Biochemist: This site on a putative phage metallopeptidase domain-containing protein mixes acidic and basic side chains with leucines and histidines. How does a nanobody cover the greasy parts without stranding charges away from water?

The target sequence is: MRYEHAPDIQQRVLKIARVLRMDYVNPARVICIRSYGSTARALARIWAFPKIFQVALNFKPYYIIEVISHLFDRLDEVEQDKTLIHELLHVPKTFSGGLVPHAYFDKRIDRKTVEELYRRYISQIHAESG

The starting nanobody is: QVQLQESGGGLVQPGGSLRLSCAASGFTPNILFESWVRQAPGEGREWVSDIRKSDGKTFYADSVKGRFTIARDNVKNTLYLLMDSLKSDDTAVYYCARASISQDGGREVDFHWGQGTQVTVSS

Predicted starting complex, target first:
């Protein structure tokens, strides 16, 4: 298992957050990583930074988005963007270091929500270039 | 339920060639990529090659690069693995697989596996 920083993924994640107006996402505290040699079936993962560690170590909240390189790289750009959108949906509006689960009260992180956000993202990108 | 069935395996001498086929019965919506994977006796599964559905881009393990070719015939709905310059350490059961994104929104890869075909390279 090897990890390395992914500056290309970093730029894409921050662009997605900006275009979708996720203003609560602090760009300095979302770190993107590539992993190699994983046996996971996931395309990407998001890592929390629990409050107890923040207090004990005197750190502010951070998030790490990991892409599982051998699976993520098999996606076209559309599915890659949808995957990154999915991971960003786990970041709460409080930016607390905790994670929004797939189901939370009346809200769901599901296929339809990701599809809707992707359509909005593409629409906004086209409007900005036109 | 989709069924994948490999064929074309057999006994071949070192330096020889084989073509494996993977026929699908049934329908698999939203395929992202298709794969060949092999398993030698007493060993784990080893990834061999992928072909991406959207644009046909191919990927190969270093151990087979330059000797194996993955290809898809869309008319016949059949995946192929053309194996040249076979070596004894290519001896394995070869499986095909189809990969799709899970429908539960978790964005995981779901694999559907074939039954496997034996390839034996010996003098």
């Amino acid at each position: 298992m090897r990890y390395e920083h992914a500056p290309d993924i970093q730029q894409r994640v921050l662009k997605i957050a900006r275009v979708l107006r996720m203003d609560y996402v602090n760009p300095a505290r979302v770190i993107c990583i590539r992993s190699y040699g994983s046996t996971a079936r996931a395309l990407a993962r998001i890592w929390a930074f629990p409050k107890i560690f923040q207090v004990a170590l005197n750190f502010k909240p951070y998030y790490i988005i990991e892409v599982i390189s051998h699976l993520f790289d098999r996606l076209d750009e559309v599915e890659q963007d949808k995957t990154l959108i999915h991971e960003l949906l786990h970041v709460p509006k409080t930016f607390s270091g905790g994670l929004v689960p797939h189901a939370y009260f009346d809200k769901r992180i599901d296929r339809k929500t990701v599809e809707e956000l992707y359509r909005r993202y593409i629409s906004q990108i086209h409007a900005e270039s036109g | 339920q989709v069924q994948l069935q490999e064929s074309g395996g057999g006994l071949v001498q070192p330096g020889g060639s084989l073509r494996l086929s993977c026929a699908a019965s049934g329908f698999t919506p939203n395929i992202l990529f298709e794969s060949w994977v092999r398993q030698a006796p007493g060993e784990g599964r080893e990834w061999v090659s992928d072909i991406r559905k959207s644009d046909g881009k191919t990927f190969y393990a270093d151990s087979v690069k330059g000797r194996f070719t993955i290809a898809r015939d869309n008319v016949k709905n059949t995946l192929y693995l053309l194996m040249d310059s076979l070596k004894s350490d290519d001896t394995a059961v070869y499986y095909c697989a189809r990969a799709s994104i899970s429908q539960d929104g978790g964005r995981e890869v779901d694999f559907h596996w074939g039954q496997g075909t034996q390839v034996t390279v010996s003098s």

Structural biologist: The structures and binding effects here are all computed predictions, with nothing measured at the bench. Numbering runs sequentially along each chain, without an antibody scheme. Each step modifies the best design so far.

Biochemist: What does E108Q do in the binder's CDR3?

Structural biologist: Predicted affinity is about unchanged, so we keep the start. Glutamate lies against target R41, while glutamine rests on neighbouring A42. The negative charge seems dispensable.

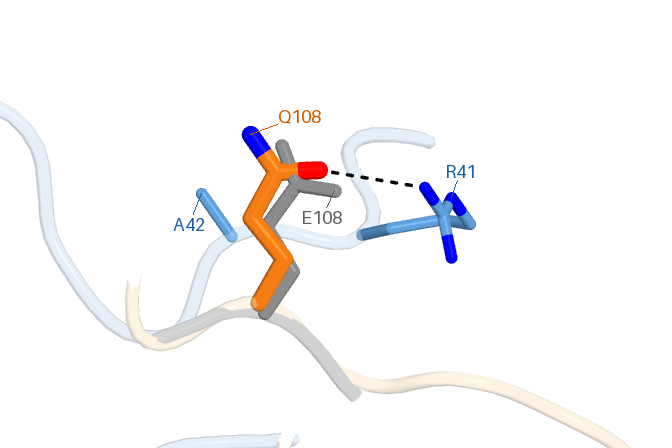
E108Q beside target R41 and A42, with the old side chain gray, the new one orange and target residues blue. Throughout, dashed lines are the polar contacts of just the one model drawn; the discussion ignores those that don't recur across predictions.

Biochemist: And G106K, in the same loop?

Structural biologist: It is predicted to strengthen binding and is carried forward. Glycine only grazes target H86 and H102, whereas lysine lays its long side chain against H102, a plausible source of the gain. Binder R52 also shifts its hydrogen bond from the backbone of target D73 to that of R74.

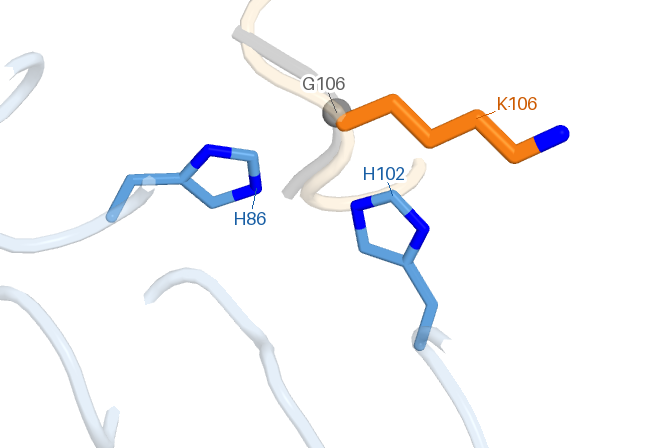
G106K with target H86 and H102.

Biochemist: What about K106P?

Structural biologist: Predicted affinity is far lower, so lysine stays. Proline still meets target H102, so the contacts don't explain the drop. Its ring may restrict the backbone in a way this loop tolerates poorly.

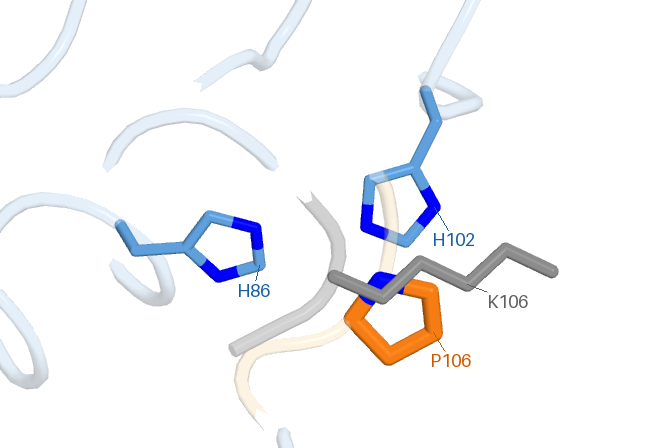
K106P with target H86 and H102.

Biochemist: How does K53W+E108R fare, across CDR2 and CDR3?

Structural biologist: The pair is superior by the score and becomes the best design so far. Binder position 53 has no lasting target contact as either lysine or tryptophan. Binder E108, by now salt-bridged to target R41, gives way to an arginine that merely skims R41 and A42. Neither observation accounts for the gain.

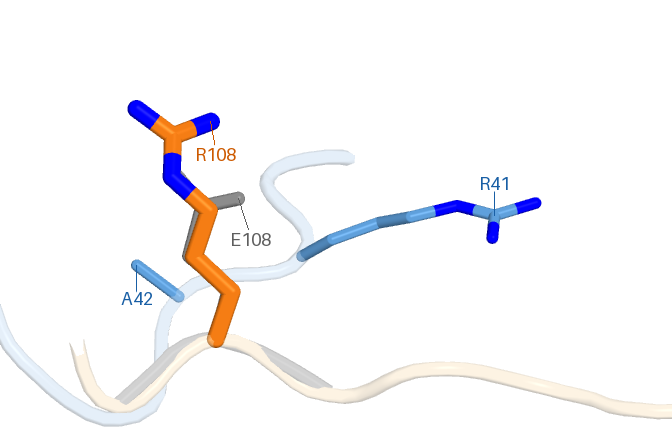
E108R near target R41 and A42.

Biochemist: What if R108E restores the glutamate?

Structural biologist: The predicted effect is neutral, although the salt bridge to target R41 returns. That points to K53W as the useful half of the pair, perhaps through an influence on the nanobody's own shape. Binder W53 and R108 both stay.

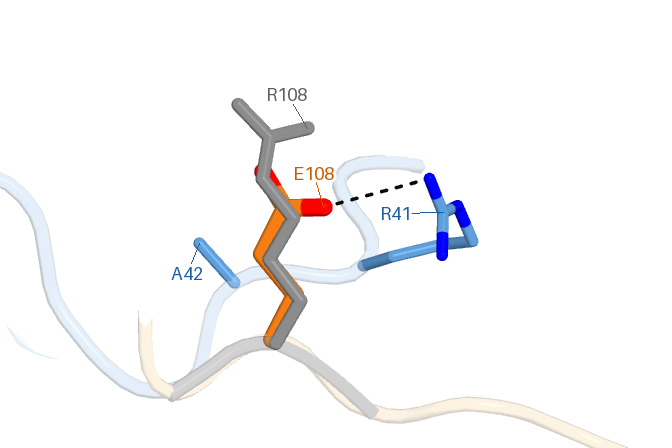
R108E near target R41 and A42.

Biochemist: What comes of D50N+F111Q, in CDR2 and CDR3?

Structural biologist: Predicted affinity is lower, and the pair is dropped. Neutral asparagine cannot keep the salt bridge from binder D50 to target R74. Glutamine gives up the phenylalanine's light contact with target R41 and L71, and binder V109 also leaves L71. Losing the charge pair is a likely cost, but either mutation could contribute.

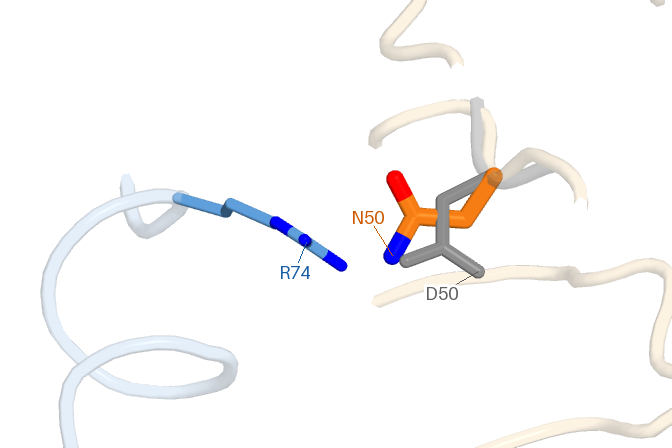
D50N beside target R74.

Biochemist: And V109W in CDR3?

Structural biologist: It is predicted to weaken binding greatly, so valine remains. Valine sits against target L43 and L71 and makes a backbone-to-backbone hydrogen bond with R41. Tryptophan keeps all that and leans on R41 too, but binder D50 fits less closely against target R74. The large indole probably crowds a spot suited to a compact side chain.

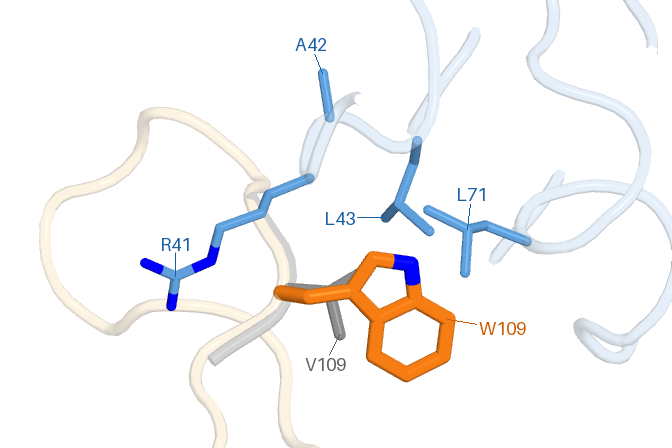
V109W among target R41, A42, L43 and L71.

Biochemist: What does K106D do?

Structural biologist: The predicted effect is negative, and lysine is retained. Both residues contact target H102. The short, charged aspartate may offer the histidine ring less nonpolar surface than lysine does.

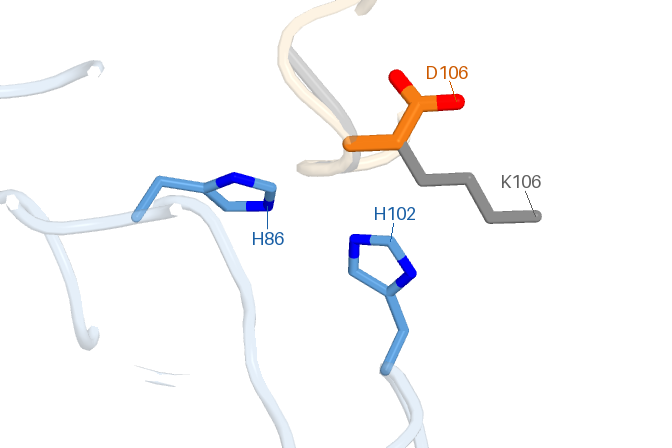
K106D with target H86 and H102.

Biochemist: How about I101L, also in CDR3?

Structural biologist: Predicted affinity is higher, making this the best design so far. Isoleucine only brushes target L43, and leucine is similarly light on L43 and E79. However, binder R107 gains a backbone-to-backbone hydrogen bond with target L43, one also present in the starting model. Moving the side-chain branch away from the backbone may help the loop settle.

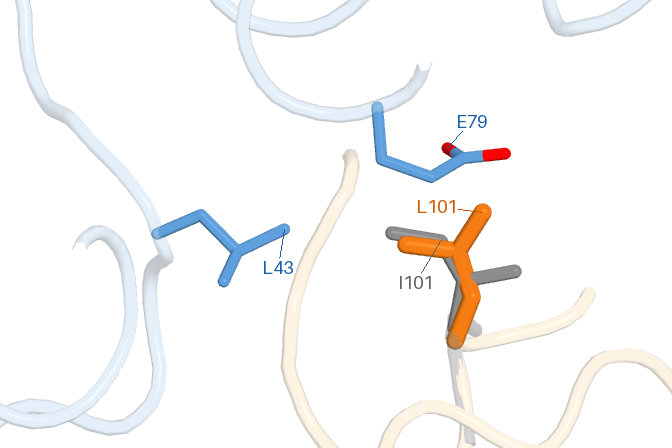
I101L near target L43 and E79.

Biochemist: What happens with D50Y+R107Y?

Structural biologist: That variant is far inferior by the score and is set aside. Binder R107, in CDR3, forms a salt bridge with target E79, hydrogen-bonds to T83 and the E79 backbone, and lies along K82, T83 and H86. Tyrosine covers that helix but loses those polar links. Binder Y50 likewise touches target R74 without a salt bridge, and binder R52 loses hydrogen bonds to the backbone of target R74 and L75. Aromatic contact seems a poor substitute for paired charges.

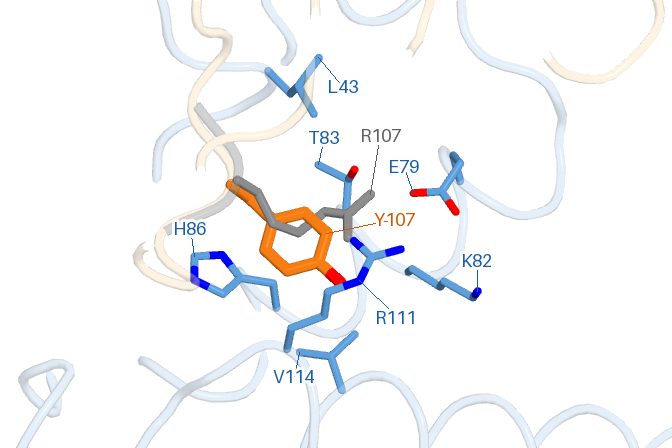
R107Y among target L43, E79, K82, T83 and H86.

Biochemist: And D50Q+R107T at the same positions?

Structural biologist: The predicted effect is strongly negative, so neither is kept. Glutamine scarcely engages target R74. Threonine finds hydrogen bonds to target E87 and the A44 backbone but leaves E79, K82 and T83, while binder G105 loses its backbone hydrogen bond to target H86. Both salt bridges are gone again, and the new bonds apparently cannot compensate.

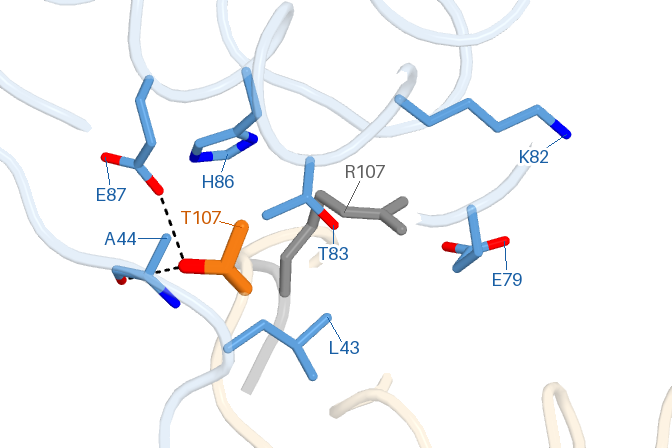
R107T among target A44, E79, T83, H86 and E87.

Biochemist: What does R107F do alone?

Structural biologist: It is predicted to weaken binding, and arginine stays. Phenylalanine keeps the backbone bond to target L43 and spreads over L43, K82, T83, H86, R111 and V114, but it cannot reproduce the polar bonds to E79 and T83. With binder D50 untouched, this suggests that arginine's charged tip is worth more here than broader contact.

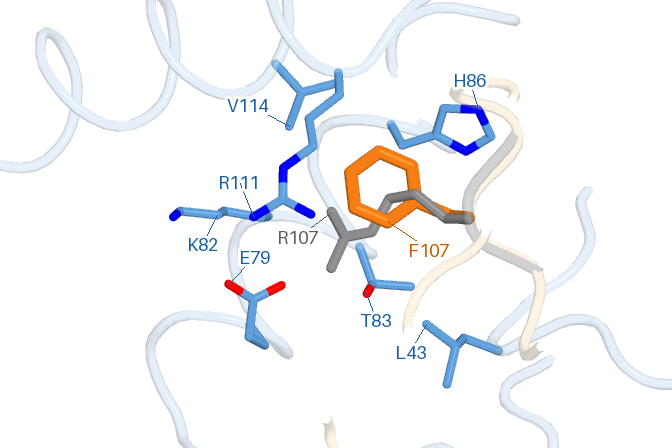
R107F among target L43, E79, T83, H86, R111 and V114.

Biochemist: How does N30D+K106E fare, bringing in CDR1?

Structural biologist: Predicted affinity holds about level, and the pair is not adopted. Binder position 30 goes from a glancing contact with target R111 to a salt bridge, while glutamate takes lysine's place against target H102. Both mutations could be neutral, or one could offset the other.

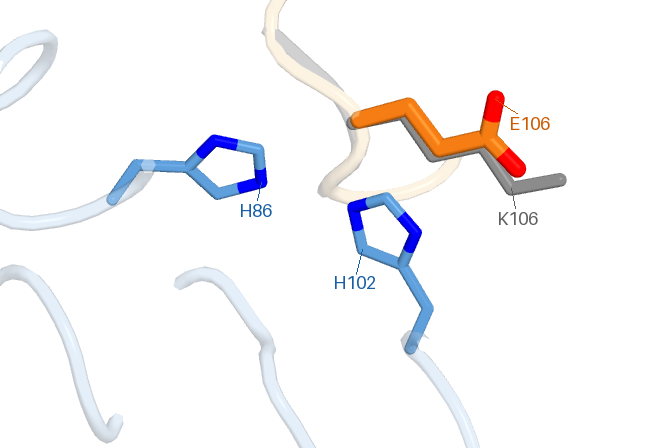
K106E with target H86 and H102.

Biochemist: And K106Y?

Structural biologist: It is roughly equivalent by the score, so lysine remains. Tyrosine also rests on target H102, which suggests that enough surface against the histidine matters more than a positive charge.

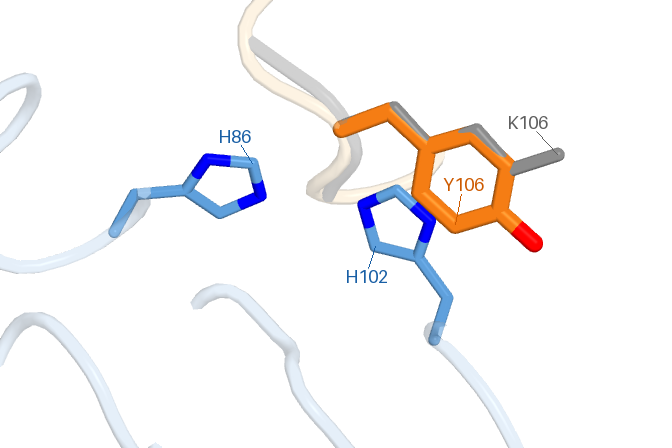
K106Y with target H86 and H102.

Biochemist: What about S54Y+R108V, in CDR2 and CDR3?

Structural biologist: Predicted affinity is much lower, and both are discarded. Binder S54 hydrogen-bonds to target D76, whereas tyrosine only lies against it, and binder R52 loses its close fit to D76. Valine contacts target R41, as the arginine now does. Since position 108 tolerates other changes, S54Y is the likelier cause, though this step doesn't isolate it.

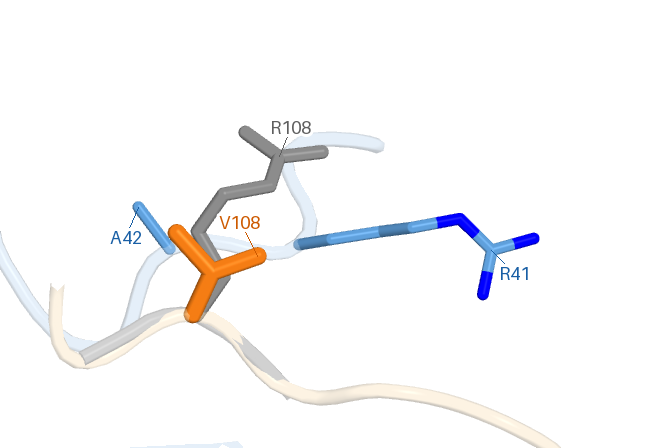
R108V near target R41 and A42.

Biochemist: Which design is best overall?

Structural biologist: The one carrying K53W+I101L+G106K+E108R. Its predicted affinity is far higher than the start's, and its interface is modelled with confidence.

Its sequence is: QVQLQESGGGLVQPGGSLRLSCAASGFTPNILFESWVRQAPGEGREWVSDIRWSDGKTFYADSVKGRFTIARDNVKNTLYLLMDSLKSDDTAVYYCARASLSQDGKRRVDFHWGQGTQVTVSS

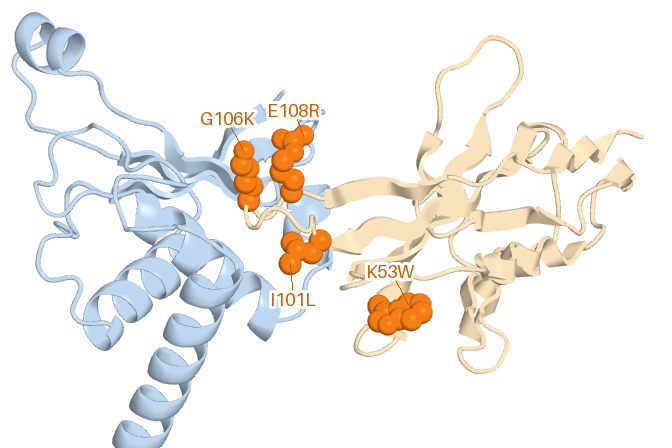
The whole final complex, with the target pale blue, the binder pale orange and side chains that differ from the start as orange spheres.

Biochemist: So what does this target want from a binder?

Structural biologist: The predictions favor paired charges beside compact hydrophobic contacts. In CDR3, that means arginine at 107 for target E79 and T83, and valine at 109 for target L43 and L71, with the binder backbone bonded to target R41 and L43. Target R74 is met by an aspartate at binder position 50, flanked by binder F33 and F59. Binder R52 bonds to the nearby target backbone, and a small hydrogen-bonding residue at 54 appears to suit target D76.

They also favor lysine or tyrosine at 106 against target H102, leucine at 101 and probably tryptophan at 53, the latter two seemingly acting indirectly. Position 108 accepts either charge. They argue against glycine, aspartate and especially proline at 106, tryptophan at 109, and trading the polar bonds at 107 for aromatic bulk. The same caution probably applies at 50 and 54, though the evidence there comes only from paired mutations.